Substitutions in a nanobody against an MPN domain-containing protein

The target is an MPN domain-containing protein from Erythrobacteraceae: MLAPLSAEPLDLAERLLERFGSIGALIDVSEAELRQCAHPGERWVDVFLAIRQLLRDGIREQVLRTPLGKDRKGMERYLLETMGCLRRERMIAIMADRAGFVISEEIVAEGGEGEIQVSPRALFGRALSLDARRMLIAHNHPSGSAEPSASDISQTRDLVSQAERLGVLVDDHLVVGRREVVSMRERGLM

The starting nanobody, numbered sequentially along its chain, is: QVQLVESGGGSVQAGGSLRLSCAASGYTSSIYGMGWFRQAPGKEREGVAALNTDDGNTYYADSVKGRFTVSLDNAKNTVYLQMNSLKPEDTALYYCAALRGWPRDYLETRFYMYWGQGTQVTVSA

The two are predicted to dock like this:
């Protein structure tokens, strides 16, 4: 016997539409807000969150199968979904071979508010041990702003310079806000 | 810093079972991959079983599929390896390992950043 998402499916649909305006808006709703809409004993929030996580995992798998640079919009959606709402700064590096095929996605730094500090020795040590020849770096701002800081710009330029000496291409540095992604390469900041 | 401590190794006859445990401590909030590796004398360390702690997907070497099960207890920050139908070929030093990220292959040693000291498993004929 399969448990229903709700004992009252029409009532649930009405509550969600009234609160959030559309079904599509549910993708961006926080867990806390979803739980505020649930009556005691309803299990739909846990099921919905599991489905959303499964979709995000599927998107990660597809992004990792696509060579770097071949689907920028797909990469930006992925980064918004996985990093746009983080409460702490996180920097990742997507490591790839010379042809752009992804080897791994690694978390290379995490911090509180303010500056994120990446160890170039650790970053390039990982890249060399994985035989990575390209990387895409990205970090979020917990504020929700995708605007690069002066520190972001300075650190990125230093990383690109060091990568060149090691034969590693930094394809881009993407700054991830709540609803947008800014390319530092497109802005001429690297 | 993440510390990994394995336990549960020992000696058993072929056909028997053992359960390994790996307790993780320290800064574990961004550990998204954990796994079990083994090294027999004179051989290279090889992947046995691993899991993605984010989505729960599991990965197994062909030589252990159907016999070994990896699982995670989030409340205890502990990864388990249930080893059934053990064979003499399973004799090795078993290591727990962890990583911060999502690798292309969860069974390759090069992706793992943190390692335990290992626990010995010996299977007699």
């Amino acid at each position: 016997m399969l448990a229903p998402l709700s004992a009252e499916p029409l009532d649930l649909a009405e509550r969600l539409l009234e609160r959030f305006g559309s079904i599509g808006a549910l993708i961006d709703v926080s867990e806390a807000e979803l739980r505020q809409c649930a009556h005691p004993g309803e299990r739909w929030v846990d099921v919905f969150l599991a489905i959303r996580q499964l979709l995000r995992d599927g998107i990660r798998e597809q992004v990792l199968r696509t060579p770097l640079g071949k689907d920028r919009k797909g990469m930006e959606r992925y980064l918004l979904e996985t990093m746009g709402c983080l409460r702490r700064e996180r920097m990742i590096a997507i490591m790839a071979d010379r042809a752009g095929f992804v080897i791994s996605e690694e978390i290379v730094a995490e911090g509180g508010e303010g500056e994120i500090q990446v160890s170039p020795r650790a970053l390039f040590g990982r890249a060399l041990s994985l035989d990575a020849r390209r990387m895409l770096i990205a970090h979020n701002h917990p504020s929700g702003s995708a605007e690069p800081s002066a520190s972001d710009i300075s650190q990125t330029r230093d990383l690109v310079s060091q990568a060149e000496r090691l034969g590693v291409l930094v394809d881009d540095h993407l700054v991830v806000g709540r609803r947008e992604v800014v390319s530092m390469r497109e802005r001429g900041l690297m | 810093q993440v510390q990994l401590v394995e336990s549960g190794g020992g000696s058993v006859q072929a056909g028997g079972s053992l359960r390994l445990s790996c307790a993780a401590s320290g800064y574990t909030s961004s550990i998204y991959g954990m796994g079990w590796f083994r090294q027999a004398p004179g051989k290279e360390r090889e992947g046995v079983a691993a899991l993605n702690t984010d989505d729960g997907n599991t990965y197994y070497a062909d030589s252990v599929k159907g016999r070994f099960t990896v699982s995670l207890d989030n409340a205890k920050n502990t990864v388990y390896l249930q080893m059934n139908s053990l064979k003499p070929e399973d004799t090795a030093l078993y290591y727990c390992a962890a990583l911060r990220g999502w690798p292309r292959d969860y069974l390759e040693t090069r992706f793992y950043m943190y390692w335990g000291q290992g626990t010995q498993v010996t299977v007699s004929a």

All structures and effects on binding are computed estimates that have not been tested experimentally.

Mutant 1. When Trp102Asp + Arg110Trp is introduced into the starting nanobody, predicted binding is greatly weakened. In the parent sequence, Trp102 of CDR3 lies against target Arg60, Glu105 and Ile107, while Arg110 hydrogen-bonds to the backbone of target Leu130. The mutant has no reliable pose. Replacing a broad ring with a negative charge near target Glu105 is a plausible cause, but either substitution could be responsible.

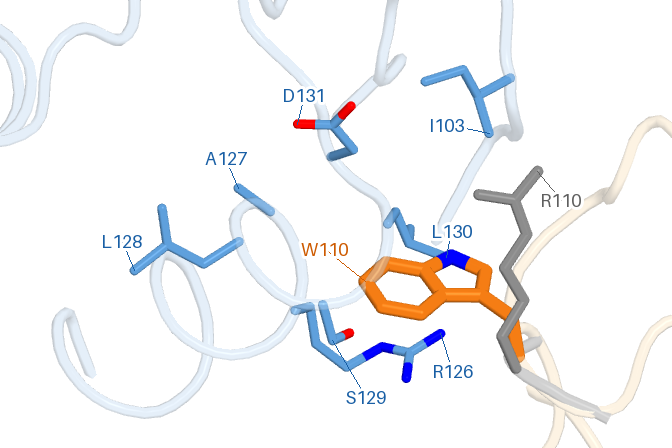
Arg110Trp is overlaid on the earlier design's pose near target Arg126, Ser129 and Leu130, with the old side chain gray, the new one orange and target residues blue. Only one of the repeated predictions is pictured each time, with dashes for its possible hydrogen bonds; only those that persist from model to model count as bonds in the text.

Mutant 2. The Arg110His variant is predicted to bind more weakly than the parent sequence. Histidine keeps the contact with target Leu130 and the backbone hydrogen bond to target Arg126, but loses the bond to Leu130's backbone, probably because it lacks arginine's reach. A new backbone hydrogen bond from binder Asp54 to target Gln53 does not compensate.

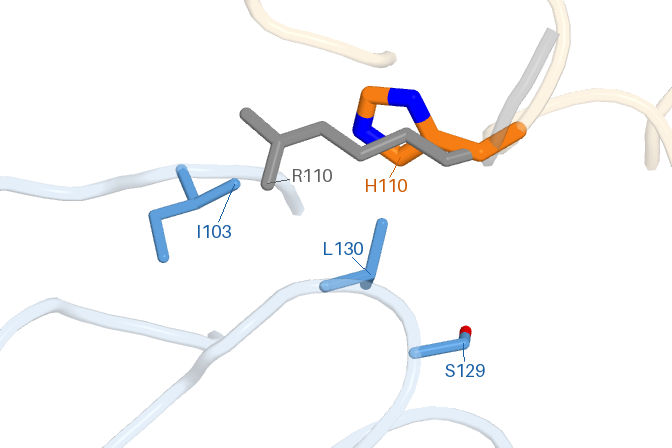
Arg110His is shown with target Ile103, Ser129 and Leu130.

Mutant 3. With Met113Glu, predicted affinity is severely compromised. Met113 in CDR3 rests against target Glu106 and Arg126, and the mutant cannot be placed with confidence. Glutamate could in principle pair with the arginine, but repulsion from Glu106 and the loss of nonpolar packing seem to matter more.

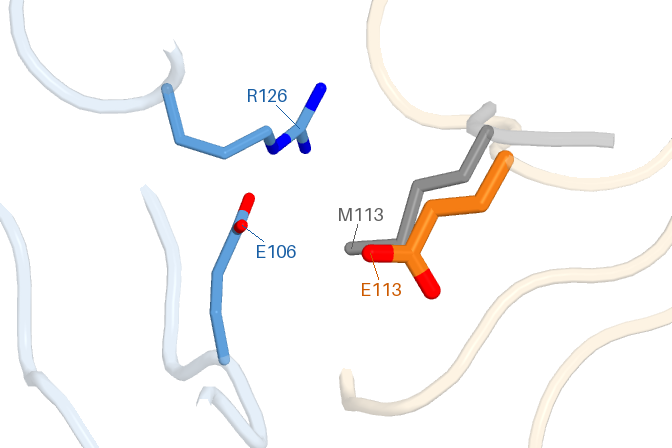
Met113Glu is shown with target Glu106 and Arg126.

Mutant 4. As far as modeled binding goes, Ser30Asp is detrimental. Ser30 in CDR1 hydrogen-bonds to target Glu110, and the mutant's placement is uncertain. Aspartate likely turns a favorable pairing into a meeting of negative charges.

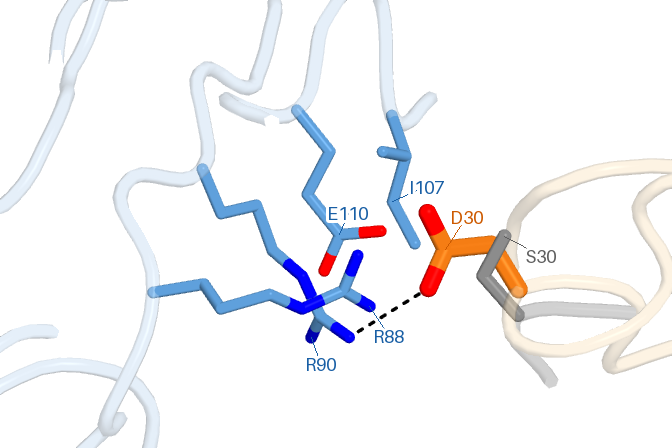
Ser30Asp is shown with target Arg88, Arg90, Ile107 and Glu110.

Mutant 5. The Tyr32Ala + Trp102Tyr form is predicted to grip the target far less tightly. Binder Tyr32 and Trp102 both contact target Ile107, and Tyr32 also hydrogen-bonds to target Arg90. No dependable complex emerges. Shrinking both side chains may leave Ile107 poorly covered, though their effects cannot be separated.

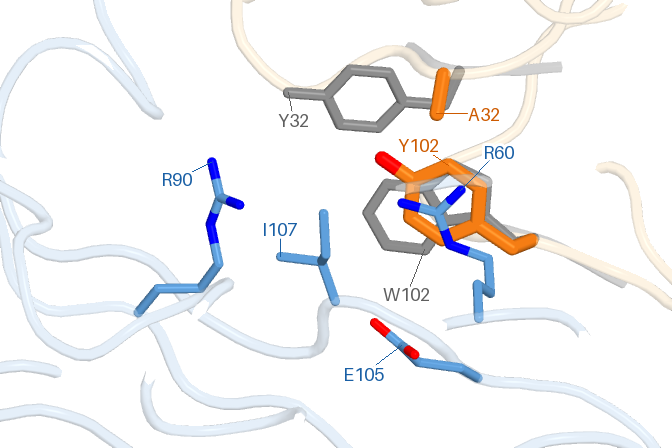
Tyr32Ala + Trp102Tyr is shown with target Arg60, Arg90, Glu105 and Ile107.

Mutant 6. When Asp55Asn is introduced, predicted binding is greatly improved. Asp55 in CDR2 presses against target Asp57, putting like charges together. Asparagine keeps that contact and adds a hydrogen bond to Asp57. Its amide is about the same size as the carboxylate, but is neutral and can donate a hydrogen bond, so it probably converts repulsion into attraction. This mutant becomes the parent sequence.

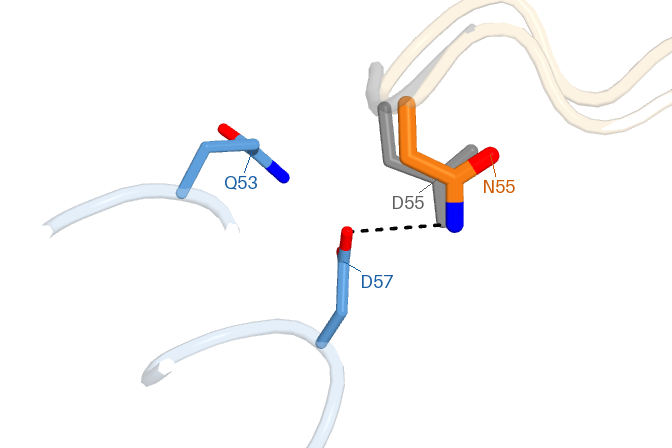
Asp55Asn is shown with target Gln53 and Asp57.

Mutant 7. The Asp54Tyr + Arg100Asp + Trp102Gly + Arg104Ile variant is expected to bind far more weakly than the parent sequence. Binder Asp54 forms a salt bridge with target Arg60, although it also sits near target Asp57. Binder residues 100, 102 and 104 pair backbone to backbone with target Ile107, Glu105 and Ile103, along a strand. The mutant yields no trustworthy pose. Losing the tryptophan ring and loosening the loop with glycine could disrupt this pairing, but no single substitution can be blamed.

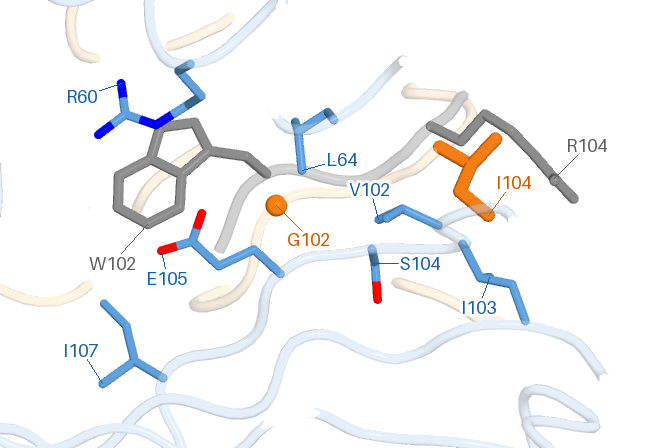
Trp102Gly and Arg104Ile are overlaid on the earlier design's pose beside target Arg60, Ile103, Glu105 and Ile107.

Mutant 8. For Tyr27Phe + Asn55Asp + Pro103Ser + Arg110Tyr, computed affinity falls sharply, and the binding mode is unresolved. The binder loses the Tyr27 hydroxyl that bonds to target Arg88 and Glu110, and the arginine that reaches target Leu130. Pro103 only grazes the target but may stiffen CDR3. The restored charge beside target Asp57 likely contributes, given mutant 6.

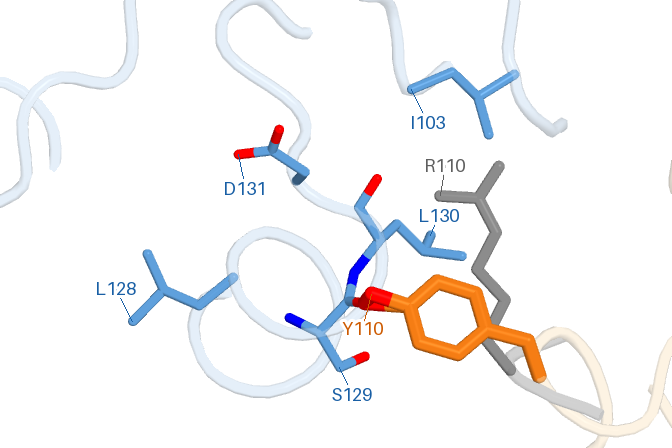
Arg110Tyr is shown with target Ile103, Ser129, Leu130 and Asp131.

Mutant 9. In terms of predicted binding, Gly101Leu is highly detrimental. Binder Gly101 makes only slight contact with target Glu105 and Glu106, but it lies between residues that pair with the target strand. The mutant finds no convincing pose, suggesting that a side chain here crowds the strand or distorts the loop.

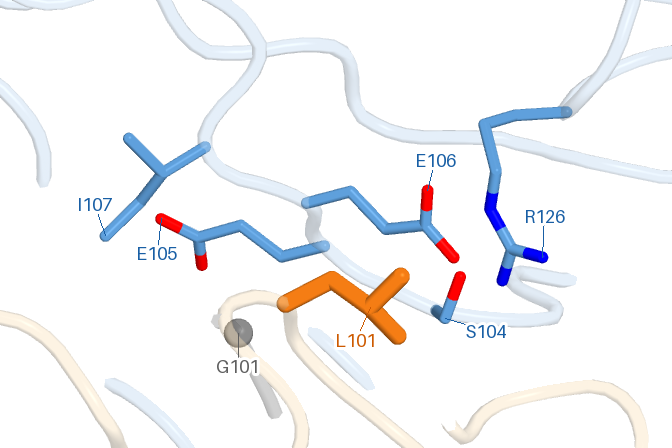
Gly101Leu is overlaid on the earlier design's pose beside target Glu105, Glu106 and Ile107.

Mutant 10. The Arg104Ser + Phe111Ile form is modeled to grip the target more tightly. Binder Ser104 retains the backbone pairing with target Ile103 and adds hydrogen bonds to the backbones of target Val102 and Ile103. Binder Ile111 keeps nonpolar contact with target Ile103 and Leu130, loses contact with target Ser104, and bonds through its backbone to target Arg126.

Elsewhere, binder Ser30 gains a hydrogen bond to target Arg90, and binder Leu99 meets target Glu106. Losses include binder Asp54's salt bridge and binder Arg110's backbone bond to target Arg126. The smaller side chains may let CDR3 settle better, though neither is tested alone. Both are carried into the new parent sequence.

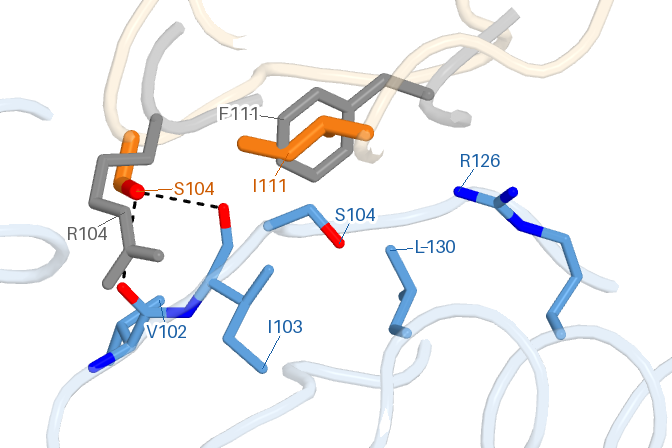
Arg104Ser + Phe111Ile is shown with target Val102, Ile103, Arg126 and Leu130.

Mutant 11. When Tyr27Arg is introduced, predicted binding is essentially unchanged. Tyr27 in CDR1 hydrogen-bonds to target Glu110, whereas arginine makes no lasting contact despite its complementary charge. That bond thus appears dispensable here. The parent sequence keeps tyrosine.

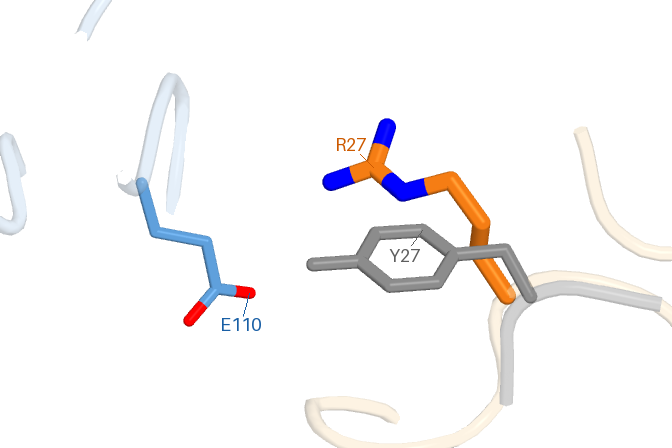
Tyr27Arg is shown with target Glu110.

Mutant 12. The Tyr112Leu variant is expected to show much weaker binding than the parent sequence. Binder Tyr112 only brushes target Arg126, so direct contacts do not explain why the mutant lacks a credible pose. The ring may instead support the shape of CDR3.

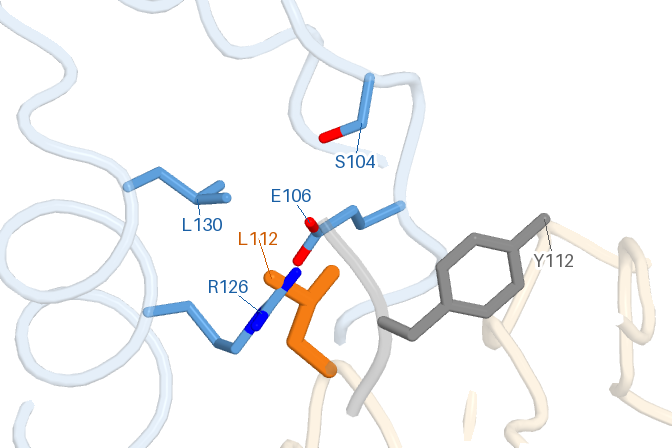
Tyr112Leu is overlaid on the earlier design's pose near target Glu106, Arg126 and Leu130.

Mutant 13. With Ser104Trp + Arg110Gln, expected affinity is badly compromised, and the pose is uncertain. Both original side chains hydrogen-bond to the target backbone, serine at Val102 and Ile103 and arginine at Leu130. A rigid tryptophan may fit poorly beside the strand, and glutamine, like histidine earlier, may be too short. Either could account for the loss.

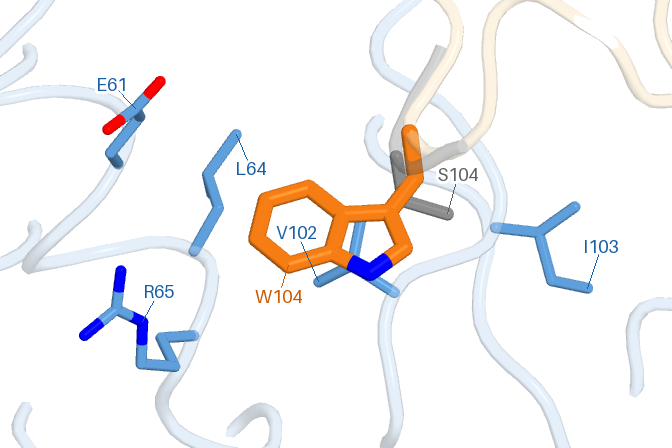
Ser104Trp is shown with target Leu64, Arg65, Val102 and Ile103.

Mutant 14. As far as predicted binding goes, Asn55Ser + Leu99Met + Ser104Arg + Ile111Val is beneficial. Binder Ser55 preserves the hydrogen bond to target Asp57 and also contacts target Gln53. Nearby, binder Asn52 and Asn57 gain hydrogen bonds to target Asp57, binder Tyr59 gains one to target Glu61, and binder Asp54 no longer sits near Asp57's charge.

In CDR3, Arg104 gives up serine's extra bonds but keeps the backbone pairing and lies against target Val102. Binder Met99 touches the strand only lightly, and Val111 retains just its backbone bond to target Arg126. Binder Ser30 loses its bond to target Arg90. The richer CDR2 network plausibly outweighs these losses, although no substitution can be credited alone. This mutant becomes the parent sequence.

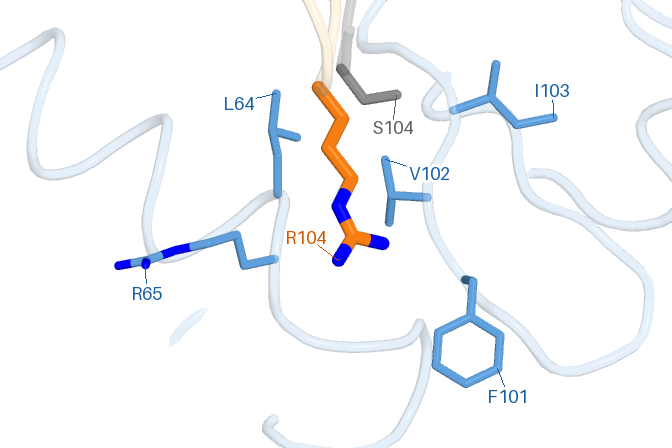
Ser104Arg is shown with target Leu64, Phe101, Val102 and Ile103.

Mutant 15. The Gly101Asp form is predicted to hold the target far less tightly, with no well-defined pose. Binder Gly101 skims target Glu105, Glu106 and Ile107. Aspartate brings a negative charge toward the glutamates, but the earlier leucine result suggests that simply adding a side chain is costly.

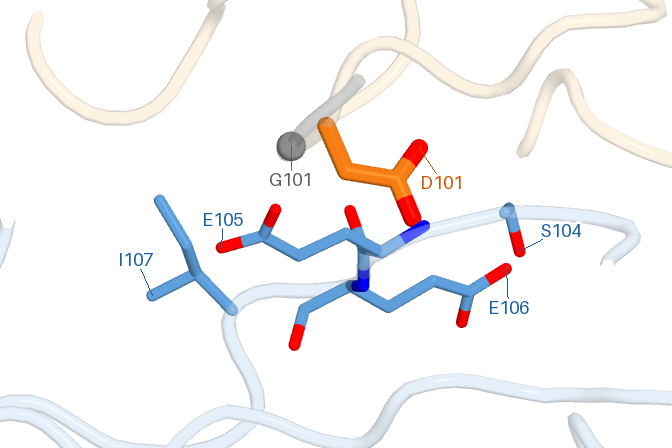
Gly101Asp is overlaid on the earlier design's pose beside target Glu105, Glu106 and Ile107.

Mutant 16. When Gly101Asn is introduced, modeled binding is greatly weakened, and again no reliable complex forms. Nonpolar, acidic and neutral polar replacements all fare poorly beside target Glu105 and Glu106. This points to a need for glycine's small size or backbone freedom.

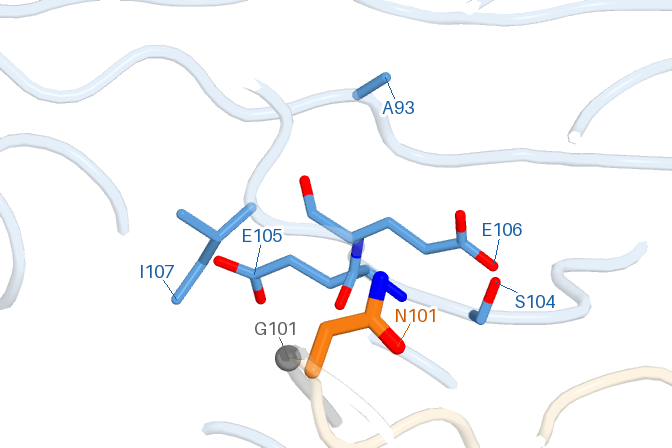
Gly101Asn is overlaid on the earlier design's pose beside target Ser104, Glu105, Glu106 and Ile107.

The best design is mutant 14, which has a confidently modeled interface and is predicted to bind far better than the starting nanobody. It differs from the start by Asp55Ser + Leu99Met + Phe111Val, since position 104 has returned to arginine.

Its sequence is: QVQLVESGGGSVQAGGSLRLSCAASGYTSSIYGMGWFRQAPGKEREGVAALNTDSGNTYYADSVKGRFTVSLDNAKNTVYLQMNSLKPEDTALYYCAAMRGWPRDYLETRVYMYWGQGTQVTVSA

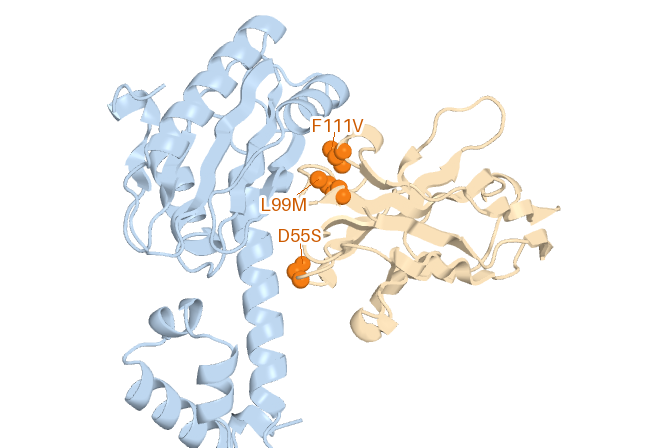
The whole final complex is shown with the target pale blue, the binder pale orange and the side chains that differ from the start as orange spheres.

Against this target, the predictions favor a CDR3 whose backbone pairs with the target strand at Ile103, Glu105 and Ile107 through binder positions 100, 102 and 104. Glycine is preferred at binder position 101, and the better designs all retain Trp102 and Tyr32 against target Ile107. Binder position 104 accommodates serine or arginine. Near target Arg126 and Leu130, the models favor the binder's long hydrogen-bond donor Arg110, aromatic Tyr112 and uncharged Met113, while position 111 accepts smaller nonpolar residues.

In CDR2, the predictions favor neutral hydrogen-bond donors facing target Asp57 and Glu61, especially asparagine or serine at binder position 55. They argue against acidic side chains at binder positions 30, 55 and 113, which face target carboxylates, and against adding a side chain at position 101, however slight its contacts appear.